Scientist: The target is a Lactococcin 972 family bacteriocin from Bacillota: MSCSLACPVFADWVSGGNWSYGGYHDSGNWGAFSSYFHDYRWHWSSVARASDGKSNVGYASAHYTSKSFINTSFDEFVYFNLG

The starting antibody Fv, with chains H: and L: each numbered sequentially, is: VH: EVQLQQSGPELVKPGASVKMSCKASGYTFTSFEMHWVKQKPGQGLEWIGYIYPSNGYIKYNEKFKGKATLTSDKSSSTAYMELSSLASEDSAVYYCARDTYFIDMAYWGQGTLVTVSA VL: NIMMTQSPSSLAVSAGEKVTMSCKSSQSLLYDGSQNIYLAWYQQKPGQSPKLLIYWASNRASGVPDRFTGSGSGTDFTLTISSVQAEDLAVYYCHQSLSDQTFGGGTKLEIK

Predicted structure:
Amino acid sequence: MSCSLACPVFADWVSGGNWSYGGYHDSGNWGAFSSYFHDYRWHWSSVARASDGKSNVGYASAHYTSKSFINTSFDEFVYFNLG
Amino acid sequence: EVQLQQSGPELVKPGASVKMSCKASGYTFTSFEMHWVKQKPGQGLEWIGYIYPSNGYIKYNEKFKGKATLTSDKSSSTAYMELSSLASEDSAVYYCARDTYFIDMAYWGQGTLVTVSA
Amino acid sequence: NIMMTQSPSSLAVSAGEKVTMSCKSSQSLLYDGSQNIYLAWYQQKPGQSPKLLIYWASNRASGVPDRFTGSGSGTDFTLTISSVQAEDLAVYYCHQSLSDQTFGGGTKLEIK
């Protein structure tokens, strides 16, 4: 999955969990995140920059939110995933 | 702007209960965990638990099971914590704190002081 | 339960000095295959709510000055303030989020 320029935040029910992903910025960060909450299994969520393939992966046990974030350039493609 | 506004201080007697609130604004209330943290005067921080308002799941620190009850109201974007059977060791400031998409407890309420006095 | 042990419990330094404080966890905070270390540092100034300083052991939160540096991996972590300033008067807590949420006992920093 990919996102460019001012990527909005999405929230979807996927594979038995709540997946939130998209763009994020504040005074010190401009980038993208992937967060996944799952009721009954180990899970992960990831984000990767298309430009150089650098990525971040968060892992969590059931009932915890896995979290990943990566800084990006403005208008950069990002891939989001979960498992 | 994300804001967590907590209810005012409570002066209560031993054996009573108290219910405090944490009203959220500036974000989608159901998309984030709401954590609660205890701090006795002059002491450290102790995690109580969290509620995930999207589906109402609650995780308690085992130490606080039976003492604390977490609830939320989606329509008012408000999280609640009730403390039961109050004793002197329950006198503390209680914080609500929200995670972010990638950081655990980034936004904190101003705290609610609970004083248990005979 | 993952226990978090901070040392020292307090210290006092003059402005401009370097400060180092320690946090140890009873279990590794690096999950196998992850680049993230589930360790954060919080600053609590007198009369205020805690404020996030460092996440994932070494990443400064937004607006945190460069003089704050987090380091370490596994079970041993350090917060360093390279040149302490008067406004750094606070208690500093380490925190793990790998399993449940556990805070260390805190290190109180005073400025002479």

Colleague: All structures and outcomes here are model predictions, untested by experiment.

Scientist: Characterise the binding outcome of valine in place of H:Tyr101, in CDR-H3.

Colleague: Predicted binding is about unchanged, so the starting design remains the template. Tyrosine lies against the target's Tyr24 and Phe33. Valine gives up Tyr24, but keeps Phe33 and the backbone hydrogen bond to Ser35, suggesting that the ring is dispensable at this stage.

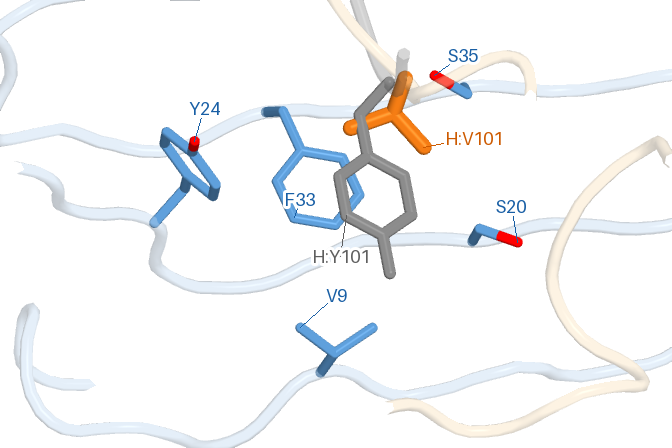
Valine in place of H:Tyr101 near Tyr24, Phe33 and Ser35, with old side chains gray, new ones orange and target residues blue. Each close-up shows one of several predicted models, with close polar atoms joined by dashes; the discussion ignores those that don't recur across predictions.

Scientist: Can serine in place of H:Asn55 in CDR-H2, with lysine in place of L:Gly33 in CDR-L1, be regarded as beneficial?

Colleague: Yes, it is predicted to be beneficial, and this mutant becomes the template. Like asparagine, serine only grazes the target's Phe37, though it also brushes Asp39. Lysine's long side chain rests against Tyr59, which glycine hardly reached. Elsewhere, H:Phe102 gains Phe33, while H:Asp104 loses its salt bridge to Lys67. The added packing may help, but neither mutation is assessed alone.

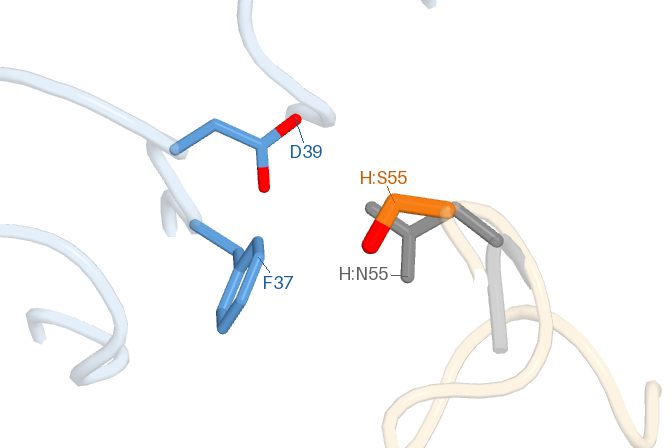
Serine in place of H:Asn55, with the target's Phe37 and Asp39.

Scientist: Gain, loss or no change from aspartate in place of L:Tyr31 and threonine in place of L:Ser34, both in CDR-L1?

Colleague: A large predicted loss, with no reliable placement on the target. In the template, tyrosine hydrogen-bonds to Trp42 and Ser61 and nestles against Trp42, Tyr59 and Ala60, while serine skims Val57 through Tyr59. A short, charged aspartate may suit that aromatic patch poorly, although threonine could contribute too.

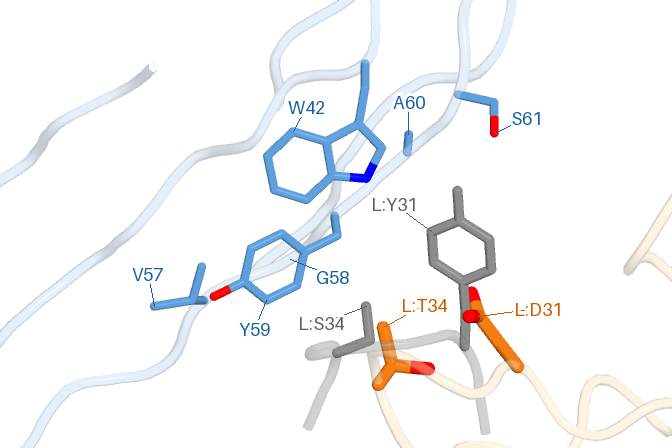
Aspartate in place of L:Tyr31 and threonine in place of L:Ser34, near Trp42 and Val57 through Ser61.

Scientist: Is the mutant with phenylalanine in place of H:Asp104, in CDR-H3, a stronger binder than the template or a weaker one?

Colleague: A much weaker one, by prediction, and its position on the target is uncertain. The aspartate has no persistent target contact in this template, so lost contacts do not explain the result.

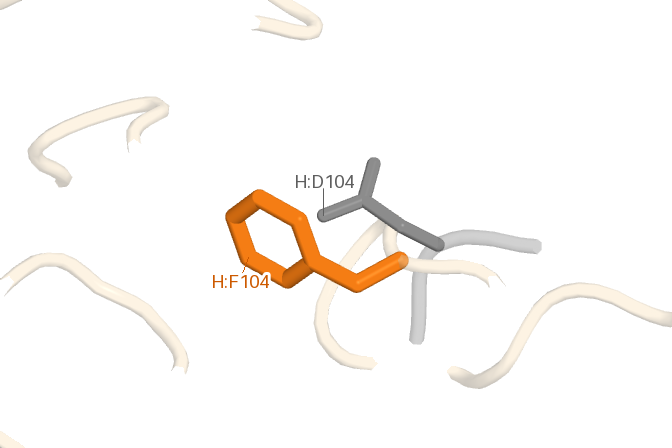
Phenylalanine in place of H:Asp104, with no target residue close enough to draw.

Scientist: Characterise the outcome of serine in place of H:Phe102 in CDR-H3, with leucine in place of L:Tyr38 in CDR-L1.

Colleague: Predicted binding is severely impaired, and no dependable complex emerges. Phenylalanine sits against the target's Tyr24, Asn29, Phe33 and Phe69, a largely aromatic surface that little serine could hardly cover. Leucine also lacks the hydroxyl for tyrosine's hydrogen bond to the Tyr59 backbone. Either change could be responsible.

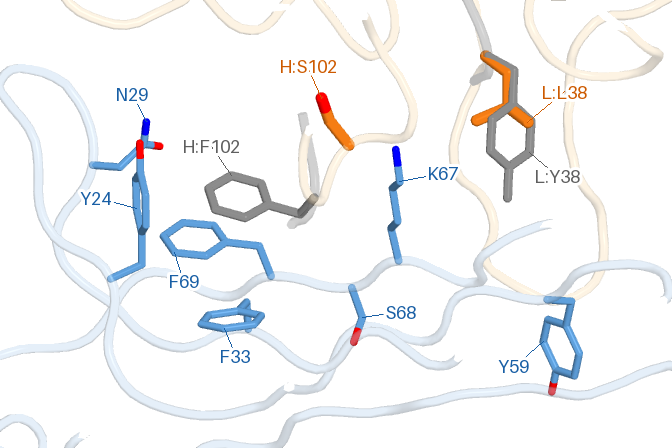
Serine in place of H:Phe102 and leucine in place of L:Tyr38, overlaid on the template's pose near Tyr24, Phe33, Tyr59 and Phe69.

Scientist: Would glutamine in place of L:Tyr31 and tryptophan in place of L:Asn36, both in CDR-L1, be beneficial?

Colleague: No, the pair is predicted to be highly detrimental, leaving the binding arrangement unresolved. Glutamine removes the ring beside the target's Trp42 and Tyr59. Tryptophan puts a bulky group where asparagine hydrogen-bonds to Asn56, so crowding is another possible cause.

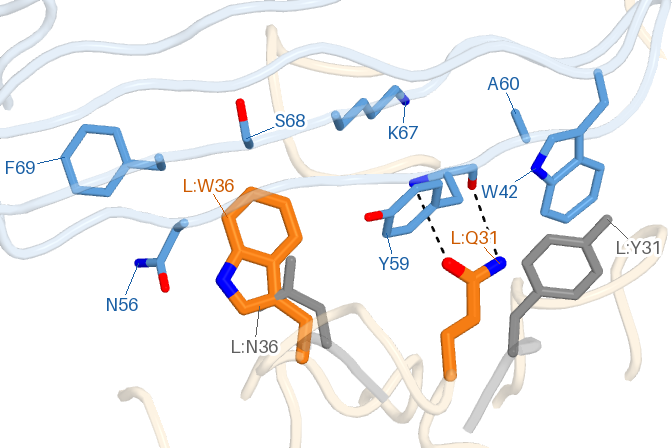
Glutamine in place of L:Tyr31 and tryptophan in place of L:Asn36, near Trp42, Asn56 and Tyr59.

Scientist: Gain, loss or no change from leucine in place of H:Ser54 in CDR-H2, with phenylalanine in place of L:Tyr31?

Colleague: A predicted loss. Serine hydrogen-bonds to the target's Asn18, whereas leucine merely brushes Asn18 and Ala11. Phenylalanine still lies against Trp42 and Tyr59, but loses the hydrogen bonds to Trp42 and Ser61. Both mutations remove a hydroxyl, and the extra nonpolar surface apparently does not compensate.

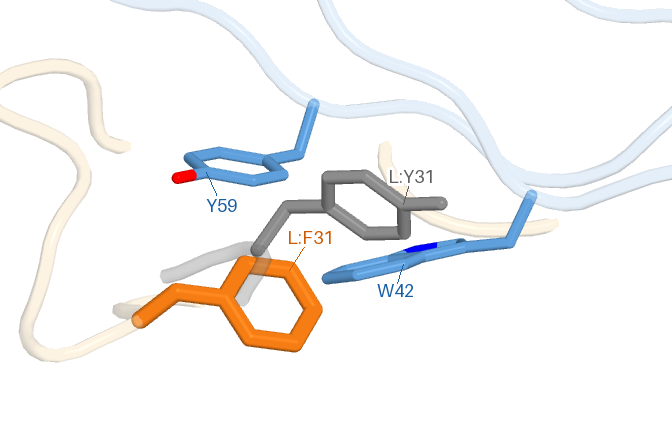
Phenylalanine in place of L:Tyr31 beside Trp42 and Tyr59, with the template overlaid on the mutant's pose.

Scientist: Stronger or weaker with serine in place of H:Thr100 and valine in place of H:Ile103, both in CDR-H3?

Colleague: Far weaker in the prediction, with no trustworthy placement. Both original residues only skim the target's Lys67, and isoleucine also Tyr24, so the contacts explain little. Each mutation removes just one carbon, which might matter to the loop's shape.

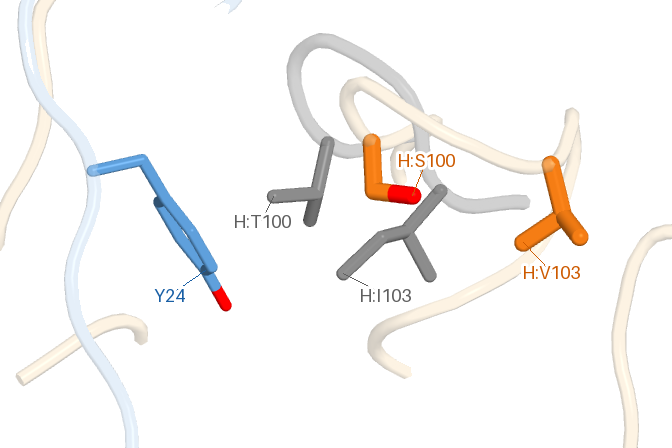
Serine in place of H:Thr100 and valine in place of H:Ile103, with the target's Tyr24.

Scientist: Characterise the outcome of methionine in place of L:Tyr38, with tryptophan in place of L:Ser99 in CDR-L3.

Colleague: Modelled binding is greatly impaired, and the complex is poorly defined. Methionine cannot reproduce tyrosine's hydrogen bond to the target's Tyr59 backbone. Serine lightly touches Tyr64, where tryptophan may be too large. Their effects cannot be separated.

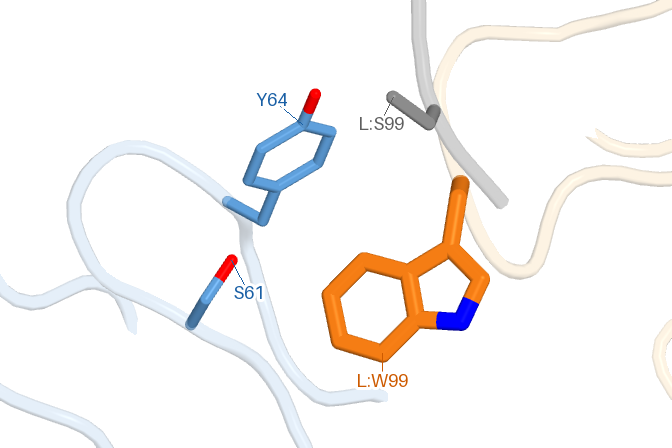
Tryptophan in place of L:Ser99, near the target's Ser61 and Tyr64.

Scientist: Can valine in place of H:Phe32, in CDR-H1, be regarded as beneficial?

Colleague: Yes, the prediction improves, and this is the new template. Neither residue has a lasting target contact, so the effect is presumably indirect. H:Asp104 regains its salt bridge to Lys67, while H:Tyr101 loses Tyr24, H:Phe102 loses Asn29, and L:Tyr31 loses its hydrogen bond to Trp42. That exchange does not clearly explain the gain.

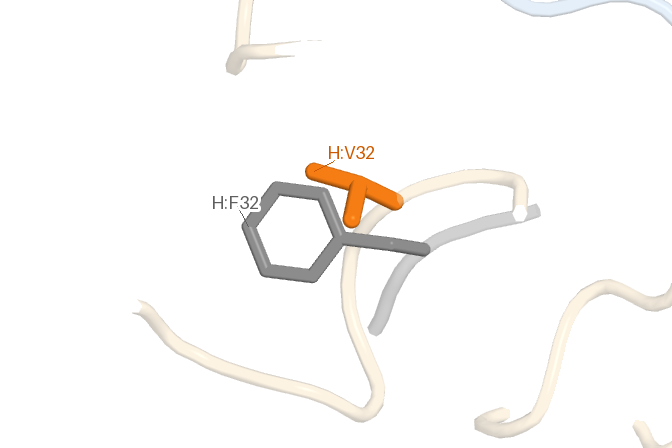
Valine in place of H:Phe32, with no target residue close enough to draw.

Scientist: Gain, loss or no change from leucine in place of L:Tyr31?

Colleague: Essentially no predicted change, so the template stays. Tyrosine now rests only against the target's Tyr59, which leucine just grazes. With its earlier hydrogen bonds already gone, tyrosine may have less to lose. The previous mutants at this position all carried a second mutation, so they never established that it was essential.

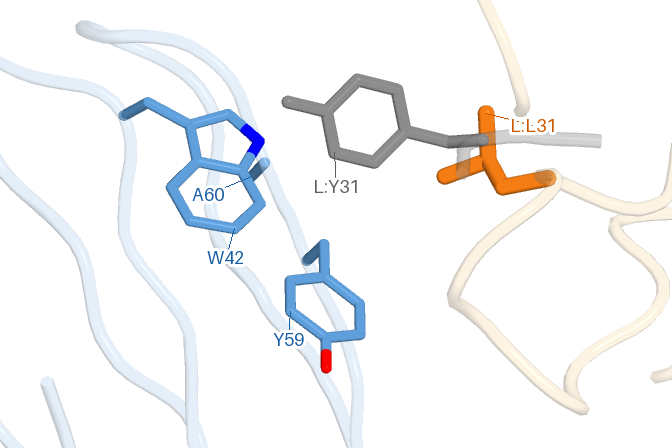
Leucine in place of L:Tyr31, near Trp42, Tyr59 and Ala60.

Scientist: Stronger or weaker with phenylalanine in place of H:Asp104 and asparagine in place of L:Tyr38?

Colleague: A stronger predicted binder, which becomes the template. Phenylalanine trades the salt bridge for packing against the target's Lys67, whose long hydrocarbon stem can suit a ring. H:Asp99 also settles against Lys67, and the H:Thr100 backbone hydrogen-bonds to it. Tyrosine was only brushing Gly58 and Tyr59, and asparagine makes no stable contact. The same phenylalanine fared very badly earlier, so its effect seems to depend on L:Asn38, H:Val32 or both.

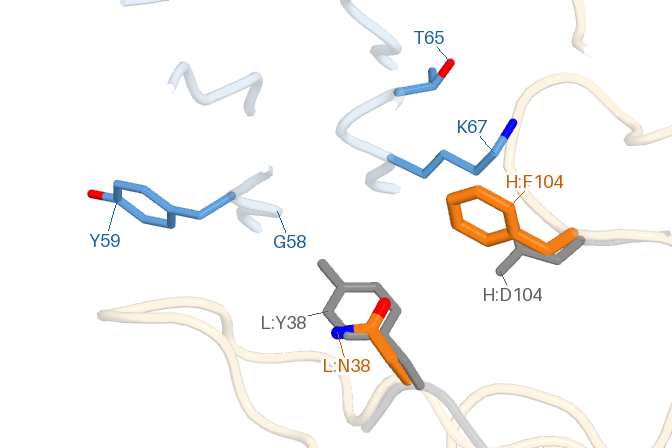
Phenylalanine in place of H:Asp104 and asparagine in place of L:Tyr38, with Gly58, Tyr59, Thr65 and Lys67.

Scientist: Characterise the outcome of aspartate in place of H:Ser31 in CDR-H1, with glutamate in place of L:Ala61 in CDR-L2.

Colleague: Predicted binding is about the same, and neither is kept. Serine skims the target's Ala11 and Ser20, while aspartate hydrogen-bonds to Asn18. Neither alanine nor glutamate holds a target contact. The new bond may be offset by H:Glu33 losing its bond to the Thr65 backbone and H:Tyr50 losing Phe37.

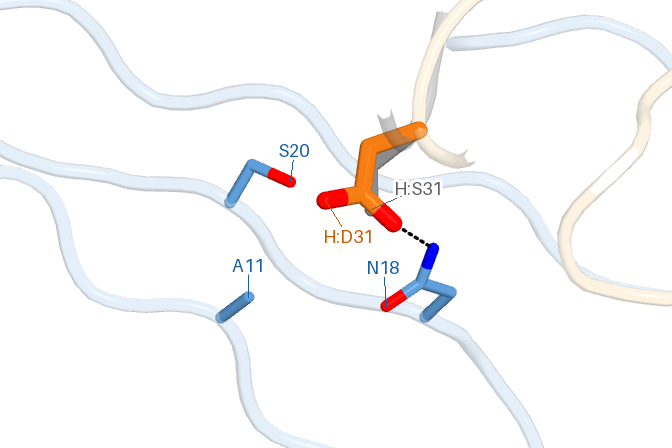
Aspartate in place of H:Ser31, near Ala11, Asn18 and Ser20.

Scientist: Is aspartate in place of H:Ser31 beneficial on its own?

Colleague: No, it is predicted to be inconsequential, and the template stands. Here aspartate only skims the target's Ala11 and Ser20, as serine does, and H:Ser54 bonds to Asn18 instead. Aspartate's bond to Asn18 therefore looks unreliable.

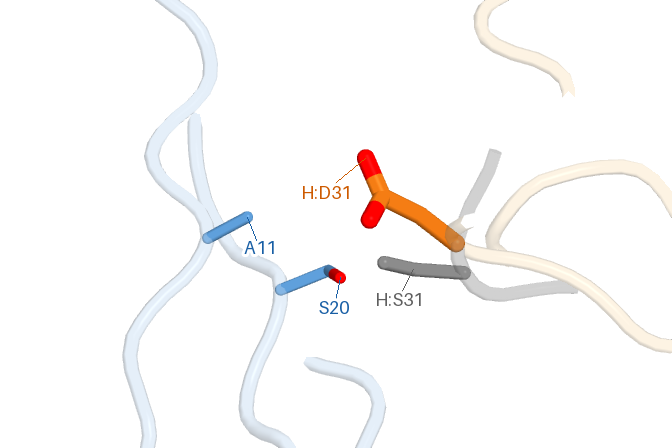
Aspartate in place of H:Ser31, with Ala11 and Ser20.

Scientist: Gain, loss or no change from glutamine in place of L:Leu30 in CDR-L1, with proline in place of L:Gln101 in CDR-L3?

Colleague: A predicted gain, and both enter the template. Neither position engages the target consistently, before or after. H:Ser54 gains a hydrogen bond to Asn18, and framework residue L:Tyr55 one to Asn29, while L:Lys33, L:Ser34 and L:Gln35 lose contacts around Val57 and Tyr59. Proline restricts the backbone and glutamine is more polar than leucine, so the loops may settle differently, but the cause is unclear.

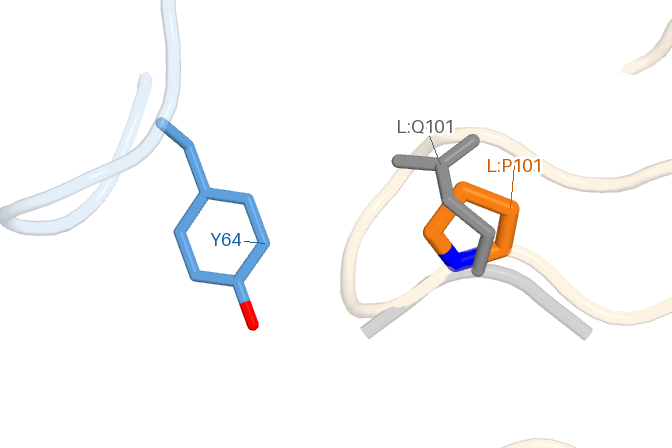
Proline in place of L:Gln101, with the target's Tyr64.

Scientist: Stronger or weaker with leucine in place of H:Tyr101?

Colleague: A weaker predicted binder, so tyrosine stays. Leucine keeps the target's Phe33 and the backbone bond to Ser35 but loses Val9 and Ser20, and L:Ser62 loses its bonds to Asp26 and Gly28. Valine was tolerated in the starting design, so the ring may matter more now that it reaches Val9 and Ser20, or leucine's shape may fit less well.

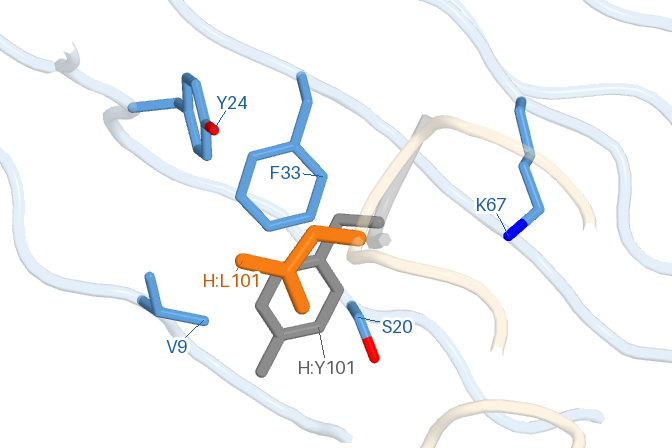
Leucine in place of H:Tyr101, near Val9, Ser20, Tyr24 and Phe33.

Scientist: Which design is best overall?

Colleague: The one carrying H:Val32, H:Ser55, H:Phe104, L:Gln30, L:Lys33, L:Asn38 and L:Pro101. It is predicted to bind far better than the start, with moderate confidence in its interface: VH: EVQLQQSGPELVKPGASVKMSCKASGYTFTSVEMHWVKQKPGQGLEWIGYIYPSSGYIKYNEKFKGKATLTSDKSSSTAYMELSSLASEDSAVYYCARDTYFIFMAYWGQGTLVTVSA VL: NIMMTQSPSSLAVSAGEKVTMSCKSSQSLQYDKSQNINLAWYQQKPGQSPKLLIYWASNRASGVPDRFTGSGSGTDFTLTISSVQAEDLAVYYCHQSLSDPTFGGGTKLEIK

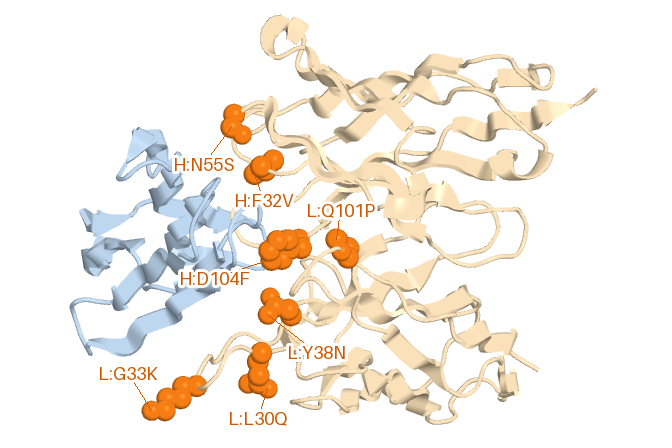
The final complex, with the target pale blue, the binder pale orange and side chains that differ from the start as orange spheres.

Scientist: What does this target want from a binder?

Colleague: The predictions favor aromatic side chains over its exposed rings. H:Tyr101 and H:Phe102 together cover the target's Val9, Tyr24, Phe33 and Phe69, and L:Trp56 also meets Phe69. H:Tyr50, H:Tyr52 and H:Tyr57 gather around Phe37. L:Tyr31 meets Tyr59, although leucine is tolerated there in one template.

For Lys67, they favor the charge of H:Asp99, the backbone of H:Thr100 and, in the setting of H:Val32 and L:Asn38, a ring at H:Phe104. Polar partners complete the interface: H:Glu33 for Thr65, H:Ser54 for Asn18, L:Asn36 for Asn56, L:Ser62 for Asp26 and L:Asp100 for Tyr64.

They disfavor leucine in place of H:Tyr101. Paired mutations also warn, less conclusively, against shrinking H:Thr100, H:Phe102 or H:Ile103, against aspartate or glutamine in place of L:Tyr31, and against tryptophan in place of L:Asn36 or L:Ser99. Positions with no target contact can still shift predicted binding, so each mutation needs judging in its current template.